The binder covers a helical face of its target, made from a helix near the start of the chain and a second stretch of helix close to its end. The target is a MarR family transcriptional regulator from Methanobrevibacter, and the sequence shown may be one domain of it. MarR proteins are typically DNA-binding regulators. The binder is an 80-residue minibinder. Every structure and every ranking described here was computed; no binding was measured.

Target sequence: MKIKPTEDEIWGNIGYIKISQSRYKTLKCLSSENLMPTEISKKTRLTPAQVSVALKDMKKKRIVRCMNEEAAKGRIYQCTDLGLRIIETLDETGFNPKD

Starting binder sequence: NLKGYSKKERKEIEKEARKEHEKRLTKQAYEEFKRQVPNGNRKDAVAFFKILFKILDEEPDLEPDKLIKKALKIYFKEQQ

Computed backbone of the complex, before any changes:
């Protein structure tokens, strides 16, 4: 049985994602597939620096994780259960980002 | 701090302050929802936040405390 994110964690973090286009776009990408930072940058049209900062920030909050931390190159990121719930919750509450 | 900001600079400062406000809004709103609806489940919270975000879209300058209070009033009215 996987540990489910709490409602406190989900609702406490939707604002943190909502306010940042970089965080939202990066997380939305990862909600449907596992991706390397360069792939995220291409899909979102964010700069590599924007993607790097967003991934670092969300990883600290356990919203995303790296699947292969020990790799020097080709690190692949994935959405955690918390990250998936945040995106689902934003969708359910009618959030529509501009751009 | 002295005045000296152009119209453009003031608009940017106000935009950034509004973003900071929204960052805290959803956490603040959920904390208040829990106080007012202590046995509410996820579906209850979604219903409340739909109302909250609708009010925010319609009245973007409403203060957080007033926004949350207004959303709770509508939420409870819809529960009857």
């Amino acid at each position: 049985m996987k540990i489910k994110p709490t409602e406190d964690e989900i609702w406490g973090n939707i604002g943190y994602i909502k306010i940042s286009q970089s965080r939202y776009k990066t997380l939305k990408c990862l909600s449907s597939e596992n991706l390397m930072p360069t792939e995220i940058s291409k899909k979102t049209r964010l700069t590599p620096a924007q993607v790097s900062v967003a991934l670092k920030d969300m990883k600290k909050k356990r919203i995303v994780r790296c699947m292969n931390e020990e790799a020097a190159k080709g690190r692949i990121y994935q959405c955690t259960d918390l990250g998936l719930r945040i995106i689902e919750t934003l969708d359910e509450t009618g959030f529509n980002p501009k751009d | 701090n002295l005045k000296g900001y152009s119209k453009k600079e003031r608009k940017e400062i106000e935009k950034e302050a509004r973003k900071e406000h929204e960052k805290r809004l959803t956490k603040q709103a959920y904390e208040e929802f829990k106080r007012q609806v202590p046995n509410g489940n996820r579906k209850d919270a979604v219903a409340f936040f739909k109302i909250l975000f609708k009010i925010l879209d319609e009245e973007p300058d409403l203060e957080p405390d007033k926004l949350i209070k207004k959303a709770l009033k509508i939420y409870f009215k819809e529960q009857q």

The target's first helix offers a mixed surface: acidic E7 and D8, then the broad aromatic W11, then G12, I14 and G15, with Y16, K18 and I19 at the far end. The later stretch adds R85, T89, L90, E92 and T93. The starting binder met this face with two helices. On its helix 1, E22 and K23 lay against the target's I19, T26 sat by I14 and G15 and hydrogen-bonded to the backbone of G15, K27 touched G12, Y30 rested on E7, D8 and W11, and K34 formed a salt bridge with D8. On its helix 2, R42 reached E7, T89 and E92, A45 and V46 sat against W11, and F49, K50 and F53 lined up along T93, with F53 also touching I14 and K18. Each variant below made one or two substitutions in the incumbent, the best design at that point.

The first variant was L56->I, on the binder's helix 2. Assessed by prediction, it performed like the incumbent, which stayed in place. L56 had only grazed the target's K18, and I56 had no lasting contact at all. Exchanging one nonpolar side chain for another of the same size at the margin of the interface probably changed little that mattered.

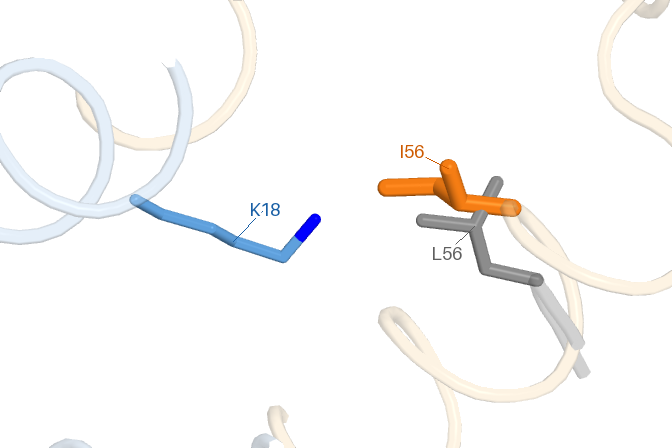
Close-up of L56->I near the target's K18, with the old side chain in gray, the new one in orange and the target in blue. Dashes in these pictures mark polar contacts in a single prediction; the discussion ignores those that don't recur across predictions.

Next came K19->L, at the start of the binder's helix 1. For binding to the target, this was predicted to be neutral, and the incumbent was kept. K19 had lightly touched the target's I19, while L19 settled against it. A nonpolar side chain is a natural partner for isoleucine, but the closer contact brought no predicted gain, and the contacts do not show why.

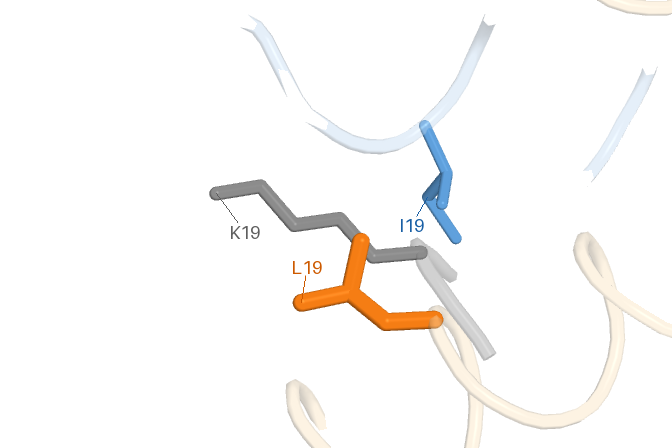
Close-up of K19->L beside the target's I19.

The following variant carried R42->M, on the binder's helix 2. Next to the incumbent, it was predicted to bind the target equally well, so R42 stayed. R42 had salt bridges to the target's E7 and E92 and a hydrogen bond to T89, but it also sat close to R85, which has the same charge. M42 lost all of these and rested on E7 and W11 instead. The lost attraction and the relieved repulsion may have roughly cancelled out.

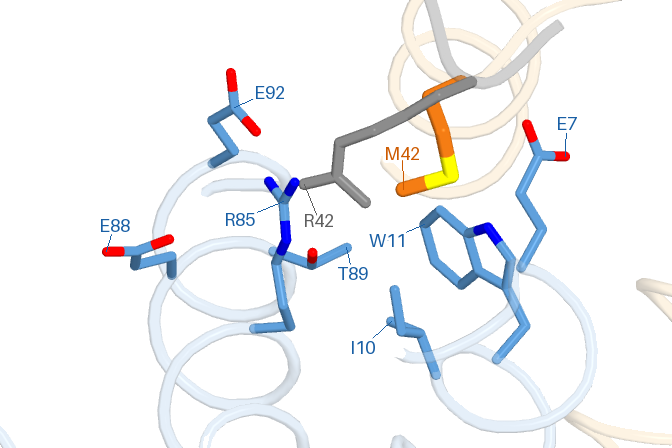
Close-up of R42->M among the target's E7, W11, R85, T89 and E92.

The same position was then changed to histidine, R42->H. Against the target this was predicted to be favorable, by a large margin, and H42 was carried forward in a new incumbent. H42 hydrogen-bonded to the target's E7 and E92 and sat against E7 and T89. A likely reason is that histidine, smaller and less strongly charged than arginine, kept polar links to the two acids without crowding R85, whereas methionine had given up those links. Nearby, the binder's Y30 gained a hydrogen bond to D8 and V46 came to touch T93, while F49 lost its contact with I14.

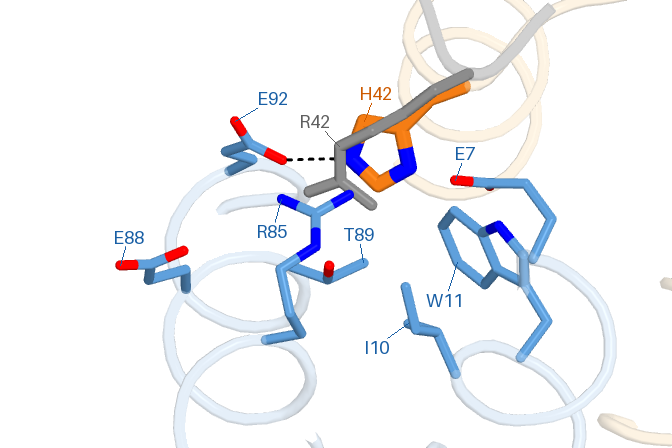
Close-up of R42->H among the target's E7, W11, R85, T89 and E92.

F49->M followed, one turn or so further along helix 2 from V46. Predicted binding improved plainly, and M49 joined H42 in the incumbent. Both side chains lay against the target's W11, so the main contact was preserved. Methionine is nonpolar like phenylalanine but more flexible, which may have let it fit the indole better. The surroundings changed both ways: K27 touched G12 and Y30 touched E7, but E22 lost a salt bridge with K18, T26 left G15, and Y30 lost its hydrogen bond to D8. The contact list alone does not account for the gain.

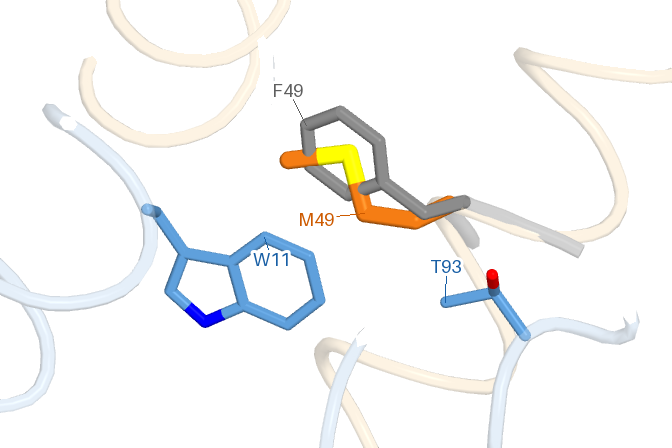
Close-up of F49->M against the target's W11 and T93.

Another variant paired K34->G, on the binder's helix 1, with A45->V, on helix 2. Assessed by prediction, the pair underperformed the incumbent by a wide margin and was dropped. K34 had held a salt bridge with the target's D8, and G34, with no side chain, reached nothing. V45 kept the contact with W11 that A45 had made. The lost charge pairing is the likelier cause, though the pair alone cannot prove it.

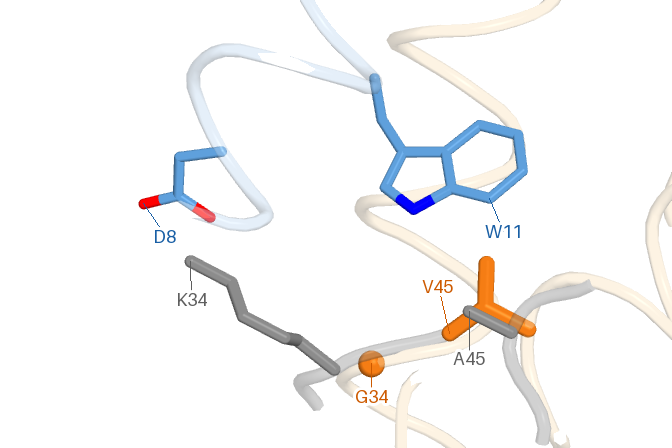
Close-up of K34->G and A45->V near the target's D8 and W11.

E63->P was placed in a loop of the binder. For binding to the target, it was predicted to be neutral, and E63 remained. Neither the glutamate nor the proline had a lasting contact with the target, so there was little at the interface for the substitution to alter.

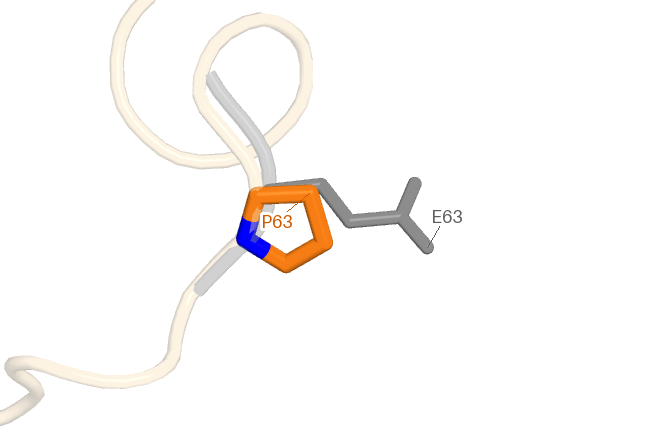
Close-up of E63->P in the binder's loop, where no target residue is close enough to be drawn.

N1->S changed the first residue of the binder, in a loop. Next to the incumbent, the variant was predicted to bind the target equally well, and N1 was kept. Both are small polar residues, and neither stayed in contact with the target, which fits the lack of effect.

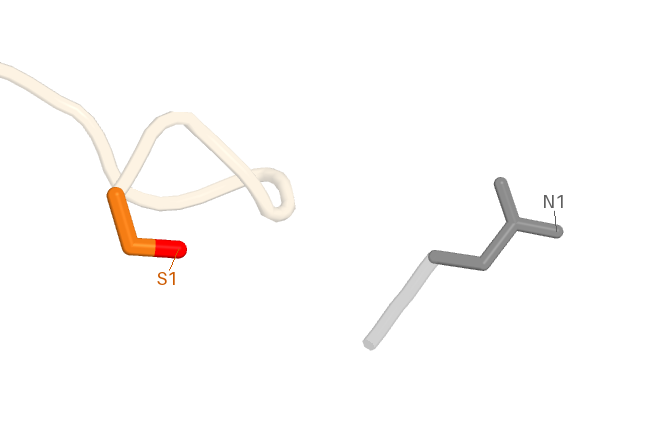
Close-up of N1->S at the start of the binder, with the old binder laid onto the new pose and no target residue close enough to be drawn.

A second pair joined A45->V with F53->D, both on the binder's helix 2. Against the target, this was predicted to be unfavorable, and neither substitution was carried forward. F53 had rested on the target's K18 and T93; D53 replaced that with a salt bridge to K18. V45 again kept to W11, and Y30 gained a hydrogen bond to D8. The new charge pairing perhaps did not repay the loss of a large aromatic surface, though the two substitutions were not separated here.

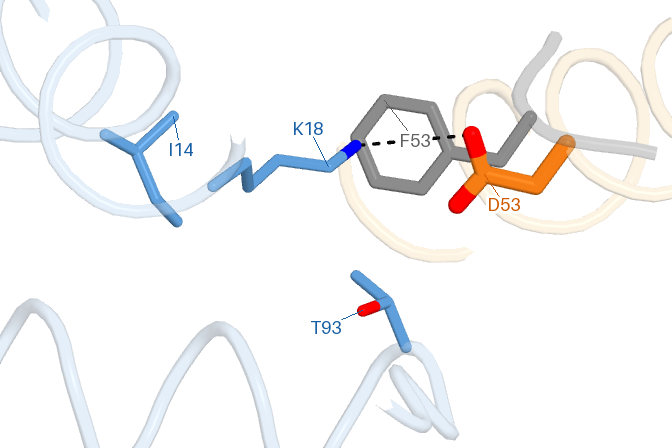
Close-up of F53->D, from the variant that also carried A45->V, near the target's I14, K18 and T93.

Y30->L came next, in the middle of the binder's helix 1. Predicted binding worsened severely, and Y30 stayed. The tyrosine had lain against the target's E7, D8 and W11. With leucine, the model did not settle on a trustworthy arrangement, so there are no new contacts to interpret. Leucine is nonpolar but has neither an aromatic ring nor a hydroxyl, and this spot beside two acids and a tryptophan may need both.

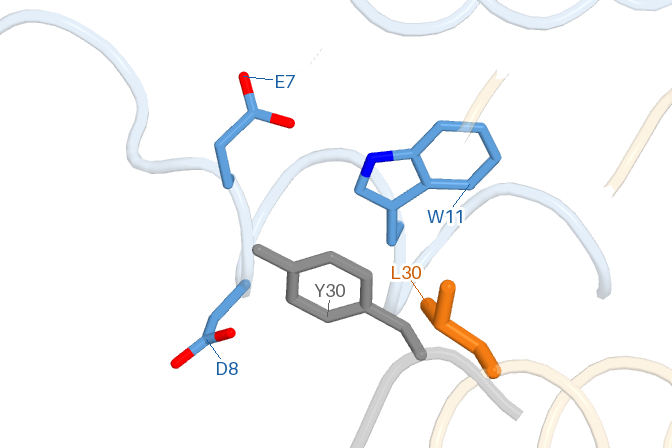
Close-up of Y30->L near the target's E7, D8 and W11.

V46->P was made within the binder's helix 2. Assessed by prediction, it fell far below the incumbent, and V46 was retained. The valine had touched the target's W11, E92 and T93. No reliable placement emerged for the proline variant, so its contacts cannot be read. Proline commonly disrupts a helix when placed inside one, which probably disturbed more than this single contact.

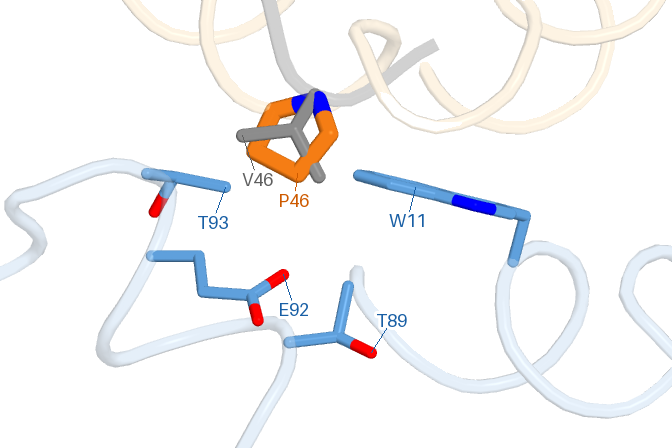
Close-up of V46->P near the target's W11, T89, E92 and T93.

L56->Q returned to the edge position on helix 2. For binding to the target, the substitution was predicted to be neutral, and L56 stayed. Leucine and glutamine alike made only slight contact with the target's K18. As with isoleucine earlier, a change of side chain probably meant little where so little of it met the target.

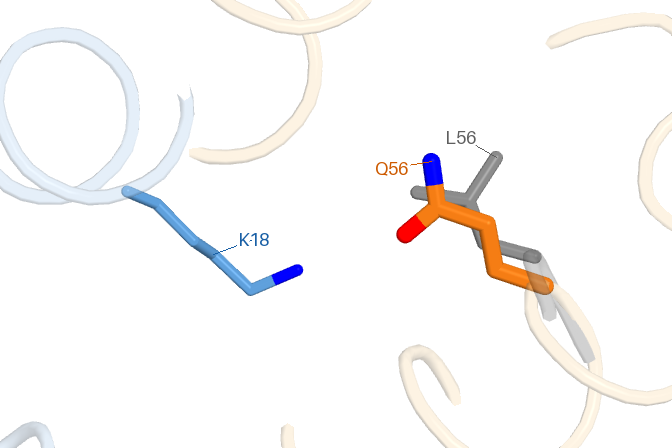
Close-up of L56->Q near the target's K18.

K23->L and T26->I were then made together, both on the binder's helix 1. Next to the incumbent, this variant was predicted to bind the target plainly better, and both substitutions were carried forward. K23 had touched the target's Y16 and I19; L23 lay against G15 and I19. T26 had touched I14; I26 sat against G15. More nonpolar surface facing this end of the helix is a plausible reason, but the two were never tested apart. E22 also regained a salt bridge with K18, K19 settled on I19 and Y30 hydrogen-bonded to D8, while K27 left G12 and Y30 left E7.

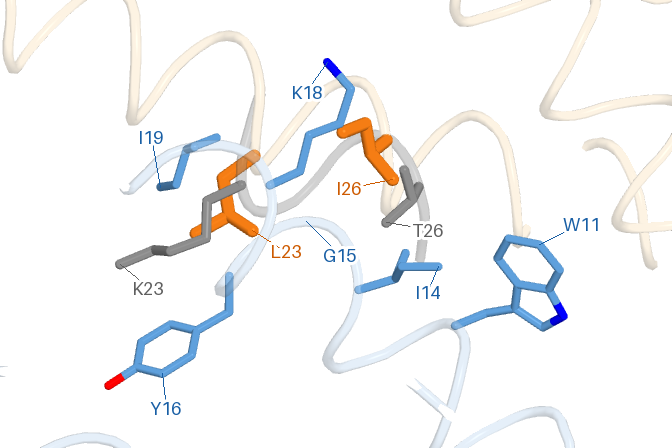
Close-up of K23->L and T26->I near the target's I14, G15, Y16, K18 and I19.

A45->M enlarged a small residue on the binder's helix 2. Against the target, no effect was predicted, and A45 was kept. Both alanine and methionine touched W11. H42 also came to rest on W11, and Y30 hydrogen-bonded to the backbone of D8, but I26 lost its contact with G15. Those shifts may have offset one another.

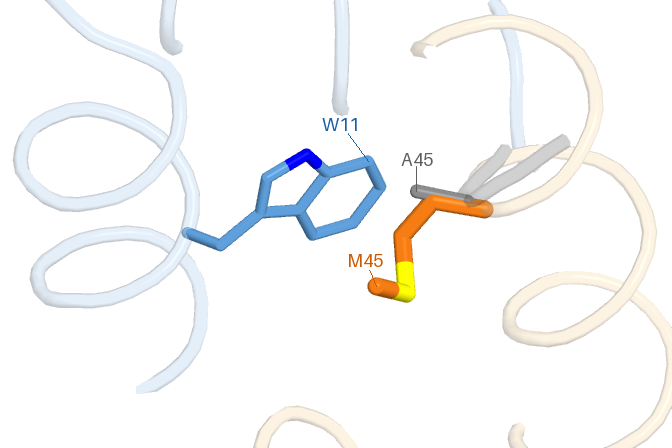
Close-up of A45->M against the target's W11.

A45->V was next tried by itself. Predicted binding held level with the incumbent, which was unchanged. V45 touched W11 just as A45 had, Y30 hydrogen-bonded to the backbone of D8, and I26 again left G15. Because valine alone was tolerated here, the earlier losses of the two pairs more likely came from K34->G and F53->D, with the caution that those pairs were tested before L23 and I26 were present.

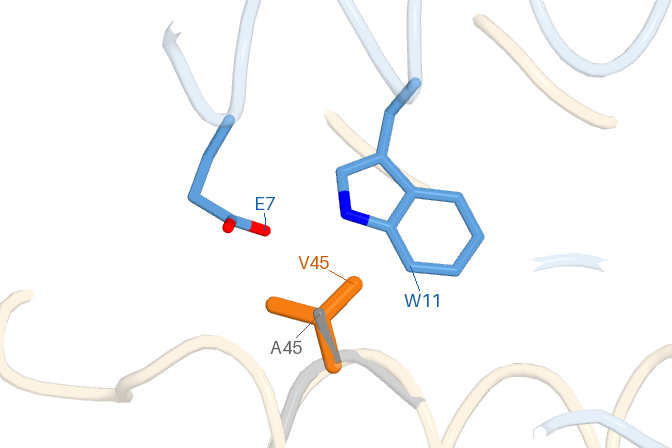
Close-up of A45->V near the target's E7 and W11.

E63->P was repeated, now alongside L23 and I26. Assessed by prediction, it performed like the incumbent, and E63 stayed. The loop residue still had no lasting contact with the target in either form, consistent with the earlier result.

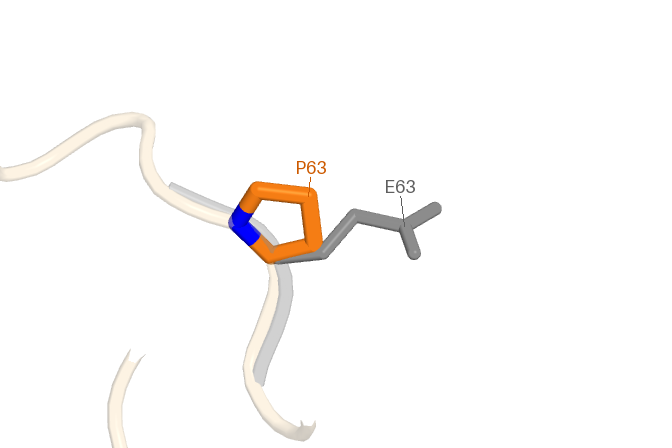
Close-up of E63->P in the binder's loop, again with no target residue close enough to be drawn.

The overall best was therefore the incumbent carrying R42->H, F49->M, K23->L and T26->I, predicted to be far better than the starting design.

Final binder sequence: NLKGYSKKERKEIEKEARKEHELRLIKQAYEEFKRQVPNGNHKDAVAFMKILFKILDEEPDLEPDKLIKKALKIYFKEQQ

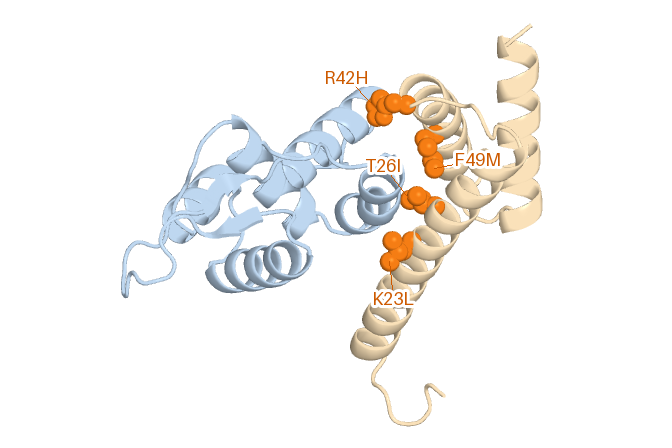
The whole final complex, with the target in pale blue, the binder in pale orange and the side chains that differ from the start as orange spheres.

What the predictions favor for this target is a two-helix binder that matches each part of the surface in kind. Around W11, the binder wants Y30 from helix 1, and V46 and M49 from helix 2; Y30 also sits by D8, and leucine was a poor stand-in for it. Position 42 does best with a side chain that can hydrogen-bond to E7 and E92 without pressing a full positive charge toward R85, and histidine did this where arginine and methionine did less well. Toward G15 and I19, nonpolar residues at 23 and 26 are favored as a pair, their separate shares unknown. A lysine at 34 to meet D8, and an aromatic at 53 beside K18 and T93, both look worth keeping, although the evidence comes from paired substitutions. Position 45 accepts alanine, valine or methionine against W11, and positions 1, 56 and 63 tolerated the few changes tried. The things to avoid are proline inside helix 2, the loss of the tyrosine at 30, and, more tentatively, glycine at 34 or an acid at 53.